# Designing a nanobody against an ACB domain-containing protein

The target is an ACB domain-containing protein from a viral metagenome, possibly one domain of it: MELNLEQQFQDYVALIKTKDPLPSDSDLLILYGLYKQSTQGDCNTPQPWSIQLAARARWDAWYKNYGMDRNVAMEKYIEKVNELMDEQNGGQ

The starting nanobody, numbered sequentially along its chain: EVKLVESGGGLVQPGGSLRLSCAASGSKYKFALMGWYRQTPGKQRDLVADITYSGSINYGDSVKGRFTISRDNTKNTVYLQMNSLKPEDTAVYYCYGWILYSEDYWGQGTQVTVSS

In silico complex, binder last:
Amino acid sequence: MELNLEQQFQDYVALIKTKDPLPSDSDLLILYGLYKQSTQGDCNTPQPWSIQLAARARWDAWYKNYGMDRNVAMEKYIEKVNELMDEQNGGQ
Amino acid sequence: EVKLVESGGGLVQPGGSLRLSCAASGSKYKFALMGWYRQTPGKQRDLVADITYSGSINYGDSVKGRFTISRDNTKNTVYLQMNSLKPEDTAVYYCYGWILYSEDYWGQGTQVTVSS
Repeated sequence: MELNLEQQFQDYVALIKTKDPLPSDSDLLILYGLYKQSTQGDCNTPQPWSIQLAARARWDAWYKNYGMDRNVAMEKYIEKVNELMDEQNGGQ
Repeated sequence: EVKLVESGGGLVQPGGSLRLSCAASGSKYKFALMGWYRQTPGKQRDLVADITYSGSINYGDSVKGRFTISRDNTKNTVYLQMNSLKPEDTAVYYCYGWILYSEDYWGQGTQVTVSS
């Protein structure tokens, strides 16, 4: 059985949950945006008002990837997780 | 099974105070975001406050200056100190949280009633 990209992506979604300490807030937004693009495709909801800063930041992170192919988003998610796990292991 | 369990709701007179707590059980993972929403019958849930793991805080406009959110990262627990309570604060208060912004969880809600 060949491991497919979707399975690898889900394995990495599980892997990043083990990181301690958690990634920075900015890195979490990057991961969120790639996750949403990977699982739901292009952003399809209205932009929240700027007064809702946390919801707006998450929306902006998702929208930033607009037009990105889902497989590319999965690959970039995996790359980001590898980068963050390498920092944990001594690359920082 | 991950569960968010609220406590601390109840009946209080206007001008009074309450402290809500919400503890996550069944999760070995930290929540990147925890917070509180509230809802009155027939309306959408409104953001009251949220707080990131690193301590960044956002408040709804109607509670700013009266409510204080905090969290204990070692216990996966978020708190809401509610001061100067008004009848308009009467609602069901829901805890929520996200693990790495990919998995969201909601509590069952706790009733807060501000009435003389």

All structures and binding outcomes here are computational estimates, and none has been measured.

## Design 1: Y29N

Problem: The binder's Tyr29, in CDR1, rests against target Lys17. What happens with a small, polar asparagine?

Solution: The mutation is predicted to be neutral and is not kept. Asn29 still meets Lys17, so the ring seems dispensable. Elsewhere, binder Asp104 gains a salt bridge to target Arg58.

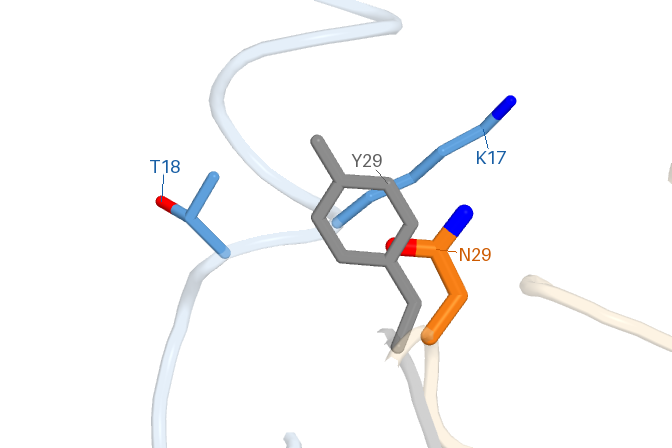
Y29N beside target Lys17 and Thr18, with the old side chain gray, the new one orange and target residues blue. Throughout, dashed lines are the polar contacts of just the one model drawn; the text goes by what most predictions agree on, which may be fewer bonds.

## Design 2: Y53T + N58S

Problem: In CDR2, Tyr53 leans on target Leu22, while Asn58 grazes target Ile51, Leu53 and Ala54. Can both be smaller?

Solution: Predicted binding is reduced, and the pair is dropped. The complex cannot be modelled reliably. Losing the ring's cover over Leu22 may matter, but neither mutation is tested alone.

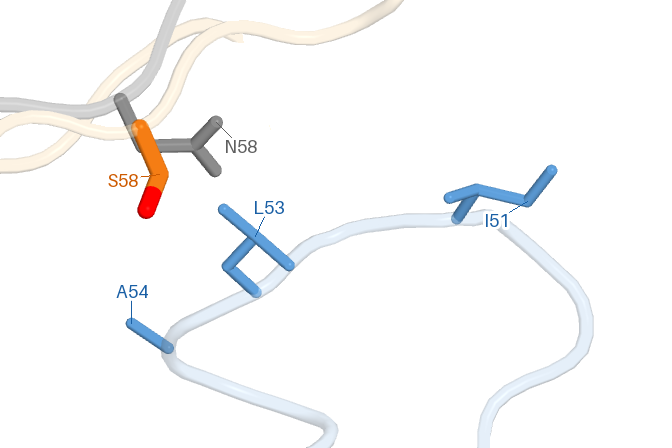
N58S near target Ile51, Leu53 and Ala54.

## Design 3: W98L

Problem: Trp98, in CDR3, lies against target Arg58. How does leucine compare?

Solution: This design ranks better and becomes the running best. Leu98 keeps the Arg58 contact, binder Tyr101 gains a hydrogen bond to target Asp25, and binder Ser102 reaches target Tyr32. The smaller side chain may let this loop settle around its bulky Tyr101.

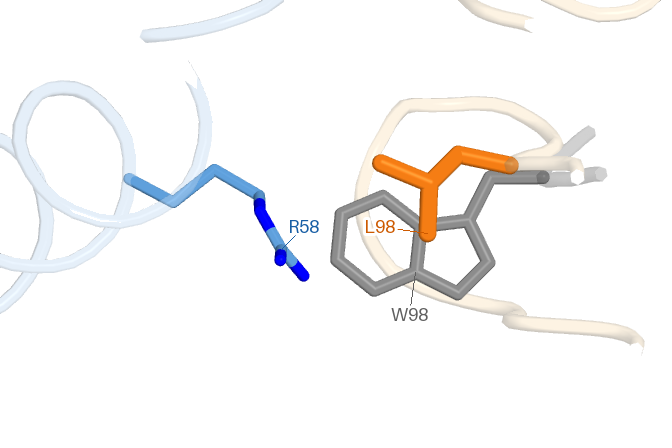
W98L beside target Arg58.

## Design 4: L100I

Problem: CDR3's Leu100 contacts target Ile16 and Lys17. Does moving its branch point matter?

Solution: Predicted binding is unchanged, so leucine stays. Ile100 touches target Lys17 and Leu28, apparently trading one hydrophobic partner for another. Binder Lys30 also forms a salt bridge with target Asp20.

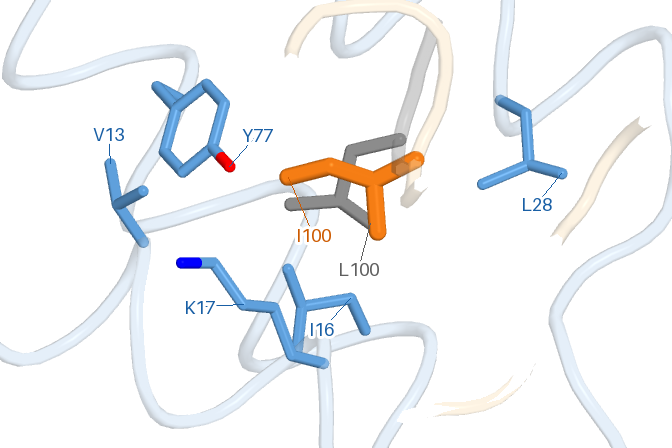
L100I among target Val13, Ile16, Lys17, Leu28 and Tyr77.

## Design 5: S54H

Problem: Ser54, in CDR2, hydrogen-bonds to target Asp25. What does a larger polar side chain do here?

Solution: S54H is predicted to be beneficial and joins the running best. His54 hydrogen-bonds to the backbone of target Leu22 and Pro23 and nestles against Pro23 and Ser24. Its ring probably suits this loop by combining polar groups with a flat packing surface.

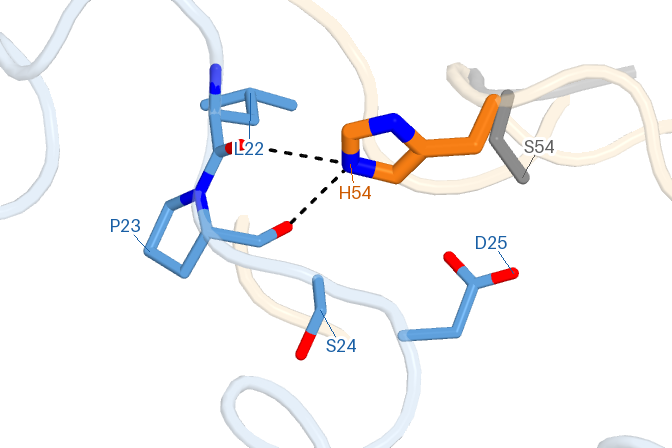
S54H along target Leu22, Pro23, Ser24 and Asp25.

## Design 6: Y29F

Problem: The binder's Tyr29 sits against target Lys17. What if phenylalanine removes its hydroxyl?

Solution: The design ranks about level with the running best, which stands. Phe29 retains the contact, though binder His54 loses its bond to the target's Leu22 backbone. As with asparagine, the position seems tolerant.

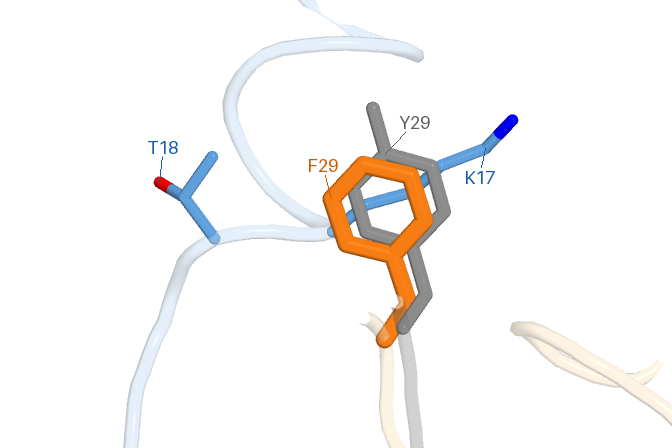
Y29F beside target Lys17 and Thr18.

## Design 7: Y53F + L98R

Problem: Binder Tyr53 contacts target Leu22, and binder Leu98 contacts target Arg58. What follows from removing a hydroxyl at one and adding a charge at the other?

Solution: The pair is predicted to be strongly deleterious and is discarded. No trustworthy binding pose emerges. Repulsion between Arg98 and Arg58 is plausible, but cannot be separated from the effect of Y53F.

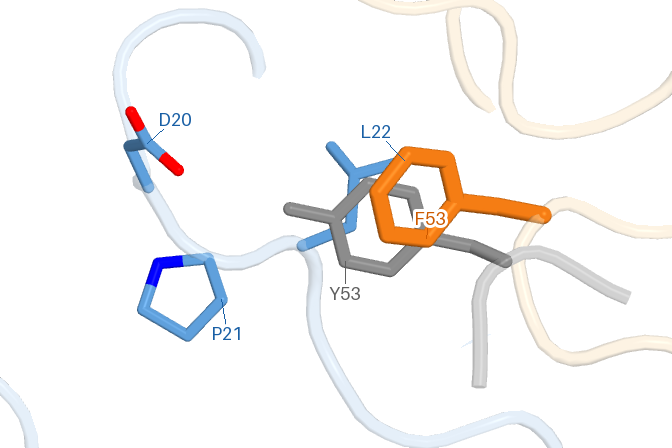
Y53F near target Asp20, Pro21 and Leu22.

## Design 8: L100I + Y101N

Problem: Binder Leu100 touches target Ile16 and Lys17. Its neighbor Tyr101 spans target Leu28, Leu29, Tyr32 and Arg58, hydrogen-bonding to Asp25 and, through its backbone, to Arg58. How do isoleucine and asparagine fare together?

Solution: Predicted binding is improved, and both mutations enter the running best. Ile100 contacts target Ile16, Lys17 and Leu28. Asn101 keeps the backbone bond, lies against target Tyr35 and Tyr77, and hydrogen-bonds to Tyr77. Binder Ser56 gains a bond to Asp25, while Leu98 and Ser102 loosen their contacts.

L100I alone was neutral earlier, which suggests that asparagine's polar fit among the tyrosines matters, although the mutations may cooperate.

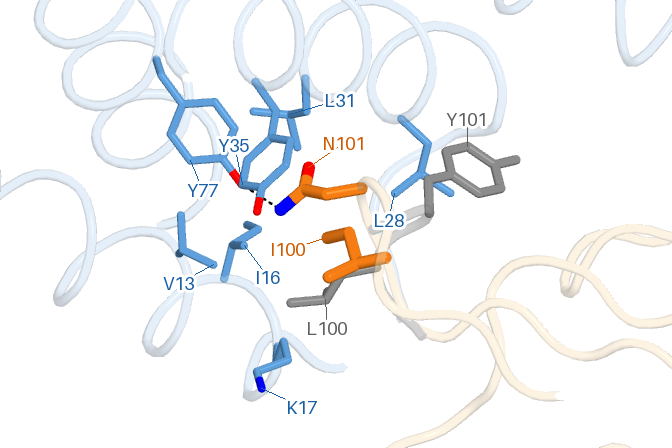
Y101N + L100I, with the old binder laid onto the new pose, among target Val13, Ile16, Lys17, Leu28, Leu31, Tyr35 and Tyr77.

## Design 9: K30Y + I99L

Problem: CDR1's Lys30 rests on target Leu22, and CDR3's Ile99 on target Lys17. What do tyrosine and leucine make of these sites?

Solution: This design ranks far worse and is set aside. Tyr30 still meets Leu22, but Leu99 has no consistent partner. Despite new packing elsewhere, binder Asn101 loses its Tyr35 contact and Tyr77 bond, and His54 its Leu22 bond. The interface appears to shift, and either mutation could be responsible.

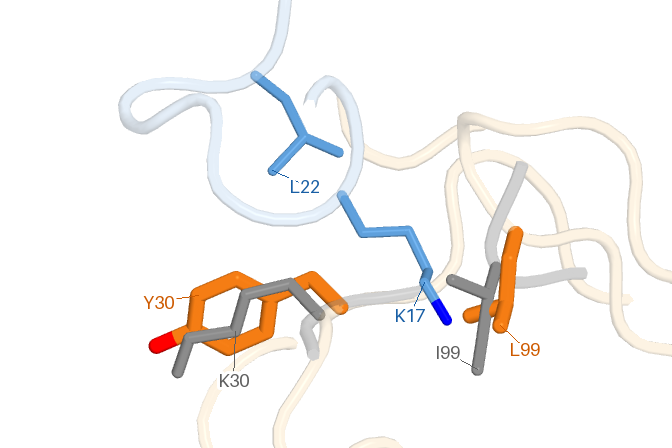
K30Y + I99L near target Lys17 and Leu22.

## Design 10: N101W

Problem: Binder Asn101 contacts target Tyr35 and hydrogen-bonds to Tyr77 and Arg58. What happens with tryptophan?

Solution: Predicted binding is sharply reduced, so asparagine stays. Trp101 lies across target Asp25, Leu28, Leu29, Tyr32 and Arg58, much as tyrosine did, without asparagine's hydrogen bonds. Broad contact apparently cannot replace that specific polar fit.

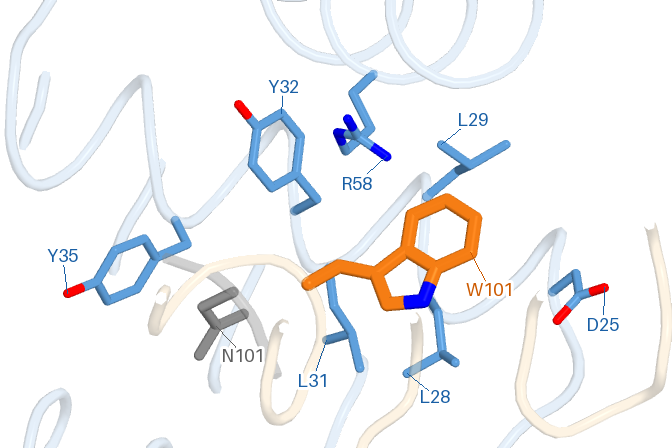
N101W among target Asp25, Leu28, Leu29, Leu31, Tyr32, Tyr35 and Arg58.

## Design 11: D50E

Problem: Asp50, in CDR2, only brushes target Ala54. Does a longer acid make a difference?

Solution: The mutation is predicted to be neutral and is left behind. Glu50 meets Ala54 more fully, but a methyl group probably offers a charged side chain little.

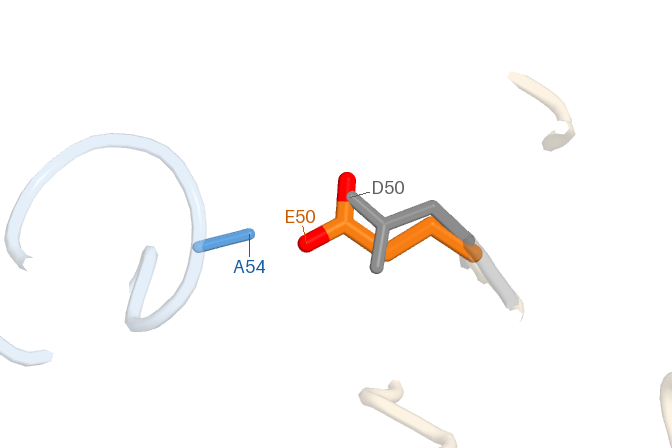
D50E beside target Ala54.

## Design 12: S102H

Problem: CDR3's Ser102 now skims target Tyr32, Tyr35 and Lys36. How does histidine fare there?

Solution: It ranks worse, and serine remains. His102 makes firmer contact with Tyr35, so the contacts do not explain the loss.

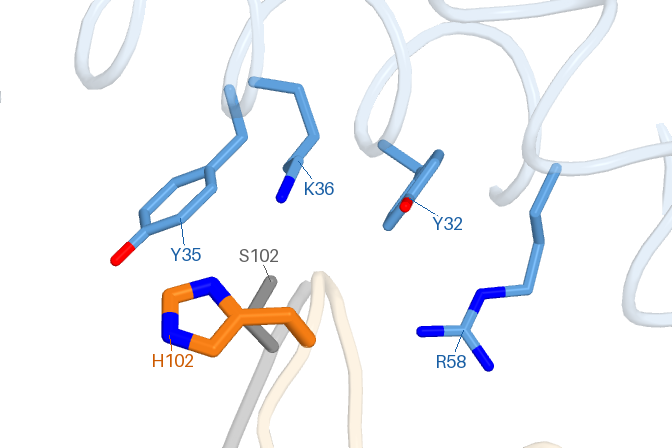
S102H near target Tyr32, Tyr35, Lys36 and Arg58.

## Design 13: H54M

Problem: Binder His54 lies along target Pro23, Ser24 and Asp25, bonding to the backbone of Leu22 and Pro23. What about flexible, nonpolar methionine?

Solution: H54M is predicted to be deleterious and is not adopted. Met54 only grazes Asp25. The lost hydrogen bonds and ring packing likely outweigh a new salt bridge between binder Lys30 and target Asp20.

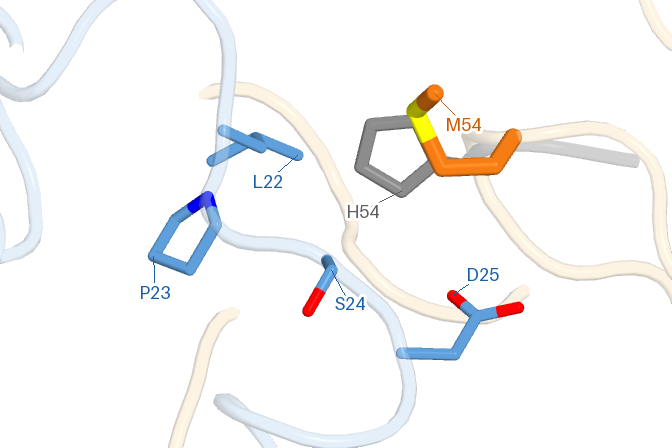
H54M along target Leu22, Pro23, Ser24 and Asp25.

## Design 14: L98W

Problem: Binder Leu98 now makes only glancing contact with target Arg58. What does restoring tryptophan do?

Solution: Predicted binding is improved, making this the running best. Trp98 contacts target Leu28, Tyr32 and Arg58. Binder Tyr96 gains a hydrogen bond to Arg58 and binder Asn58 meets target Leu53, while Ile99 leaves Lys17.

Tyr101 used to cover the surface that Trp98 now occupies. Replacing it with asparagine probably freed the space, which would explain why the preference at position 98 reverses.

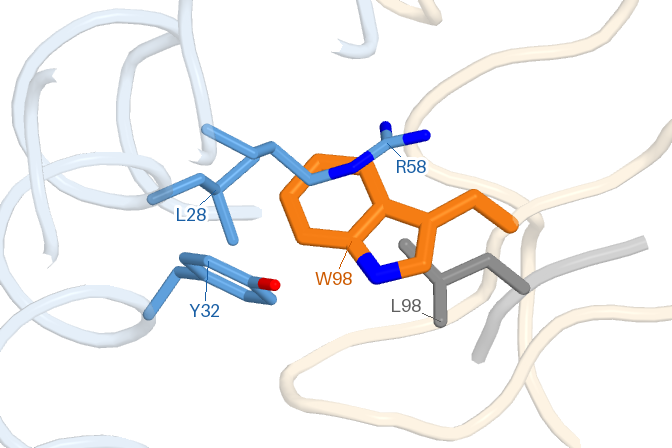
L98W against target Leu28, Tyr32 and Arg58.

## Design 15: S102Y

Problem: Binder Ser102 lightly touches target Tyr35 and Lys36. What does tyrosine do in its place?

Solution: The design ranks much worse and is dropped. Tyr102 makes the same faint contacts, which leaves the cause unclear. Together with histidine, it suggests that this part of the loop accommodates rings poorly.

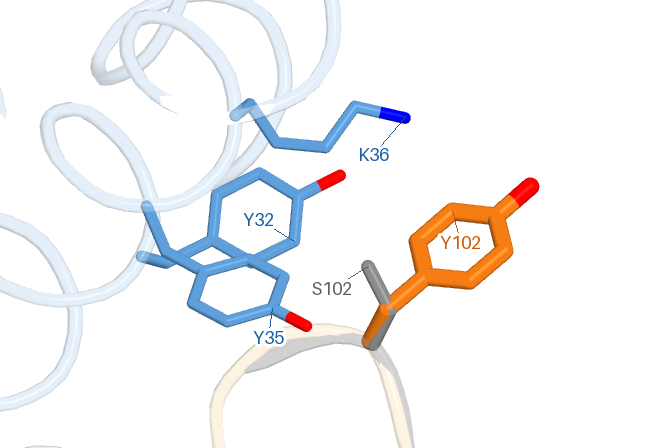
S102Y near target Tyr32, Tyr35 and Lys36.

## Design 16: W98F

Problem: Binder Trp98 covers target Leu28, Tyr32 and Arg58. How does a smaller aromatic compare?

Solution: Predicted binding is greatly reduced, so tryptophan stays. Phe98 keeps Tyr32 and Arg58 but misses Leu28. With asparagine at 101, filling this site seems to take the larger ring system.

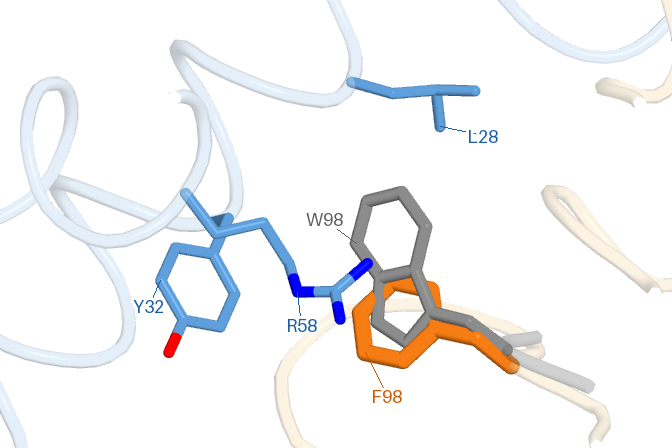
W98F against target Leu28, Tyr32 and Arg58.

## Design 17: E103G

Problem: CDR3's Glu103 forms a salt bridge with target Lys17. What if glycine removes the side chain?

Solution: The mutation is predicted to be deleterious and is not kept. The bridge disappears, binder Ile100 moves from target Ile16 and Lys17 to Tyr32, Asn101 reaches target Val13, and Trp98 loses Leu28. The charge pair probably helps position the loop, and glycine's flexibility may add to the drift.

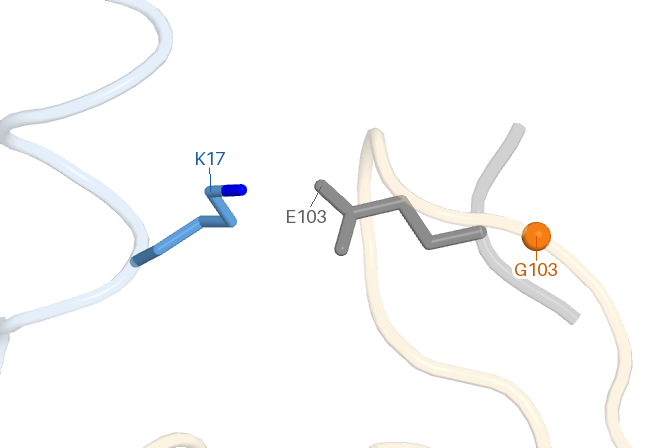
E103G beside target Lys17.

## Design 18: D50W

Problem: Binder Asp50 sits just within reach of target Ala54. What does a large aromatic do here?

Solution: This design ranks worse, leaving the running best unchanged. Trp50 contacts Ala54, but binder Asn58 loses target Leu53. Since glutamate was tolerated, the ring's bulk or the missing charge may be responsible.

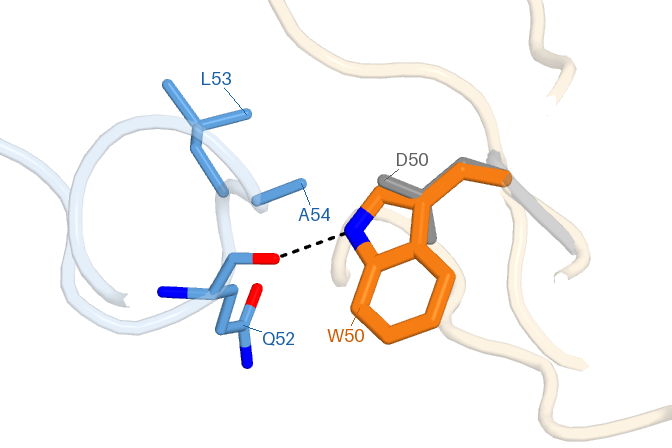
D50W near target Gln52, Leu53 and Ala54.

## What this target wants from a binder

Design 14 is the overall best and ranks far better than the start, with a confidently predicted interface. It carries S54H + L100I + Y101N, with Trp98 restored.

Its sequence is: EVKLVESGGGLVQPGGSLRLSCAASGSKYKFALMGWYRQTPGKQRDLVADITYHGSINYGDSVKGRFTISRDNTKNTVYLQMNSLKPEDTAVYYCYGWIINSEDYWGQGTQVTVSS

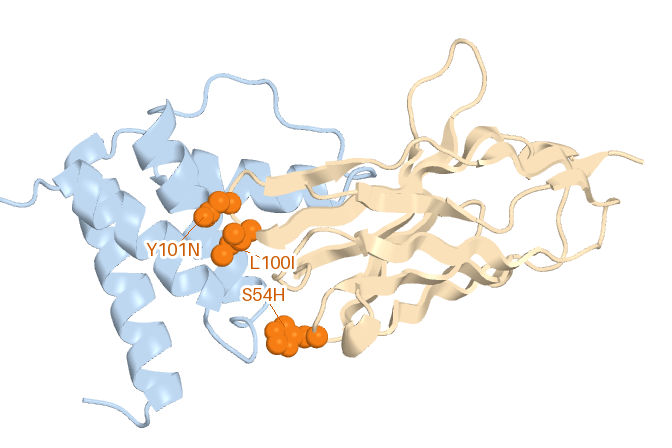
The final complex, with the target pale blue, the binder pale orange and side chains that differ from the start as orange spheres.

In CDR3, the predictions favor tryptophan at 98 over target Leu28, Tyr32 and Arg58, paired with a small, polar Asn101 that bonds to target Tyr77. These positions are best chosen together, since leucine is preferred at 98 when 101 is tyrosine. The modelled interface also uses a branched hydrophobic residue at 100 against target Ile16, Lys17 and Leu28, an acidic Glu103 opposite Lys17, and Tyr96 bonding to Arg58.

In CDR2, the predictions favor His54, a polar ring that bonds to the target's Leu22 and Pro23 backbone. Nearby, binder Thr52 and Ser56 offer hydroxyls to target Asp25, while Tyr53 and CDR1's Lys30 cover Leu22. Position 29 tolerates both substitutions tried, and position 50 accepts either acid.

The predictions disfavor rings at 102, tryptophan at 50 or 101, phenylalanine at 98, methionine at 54 and glycine at 103. Several of these add contacts yet rank worse, so a well-placed hydrogen bond or charge pair appears to count for more here than extra bulk.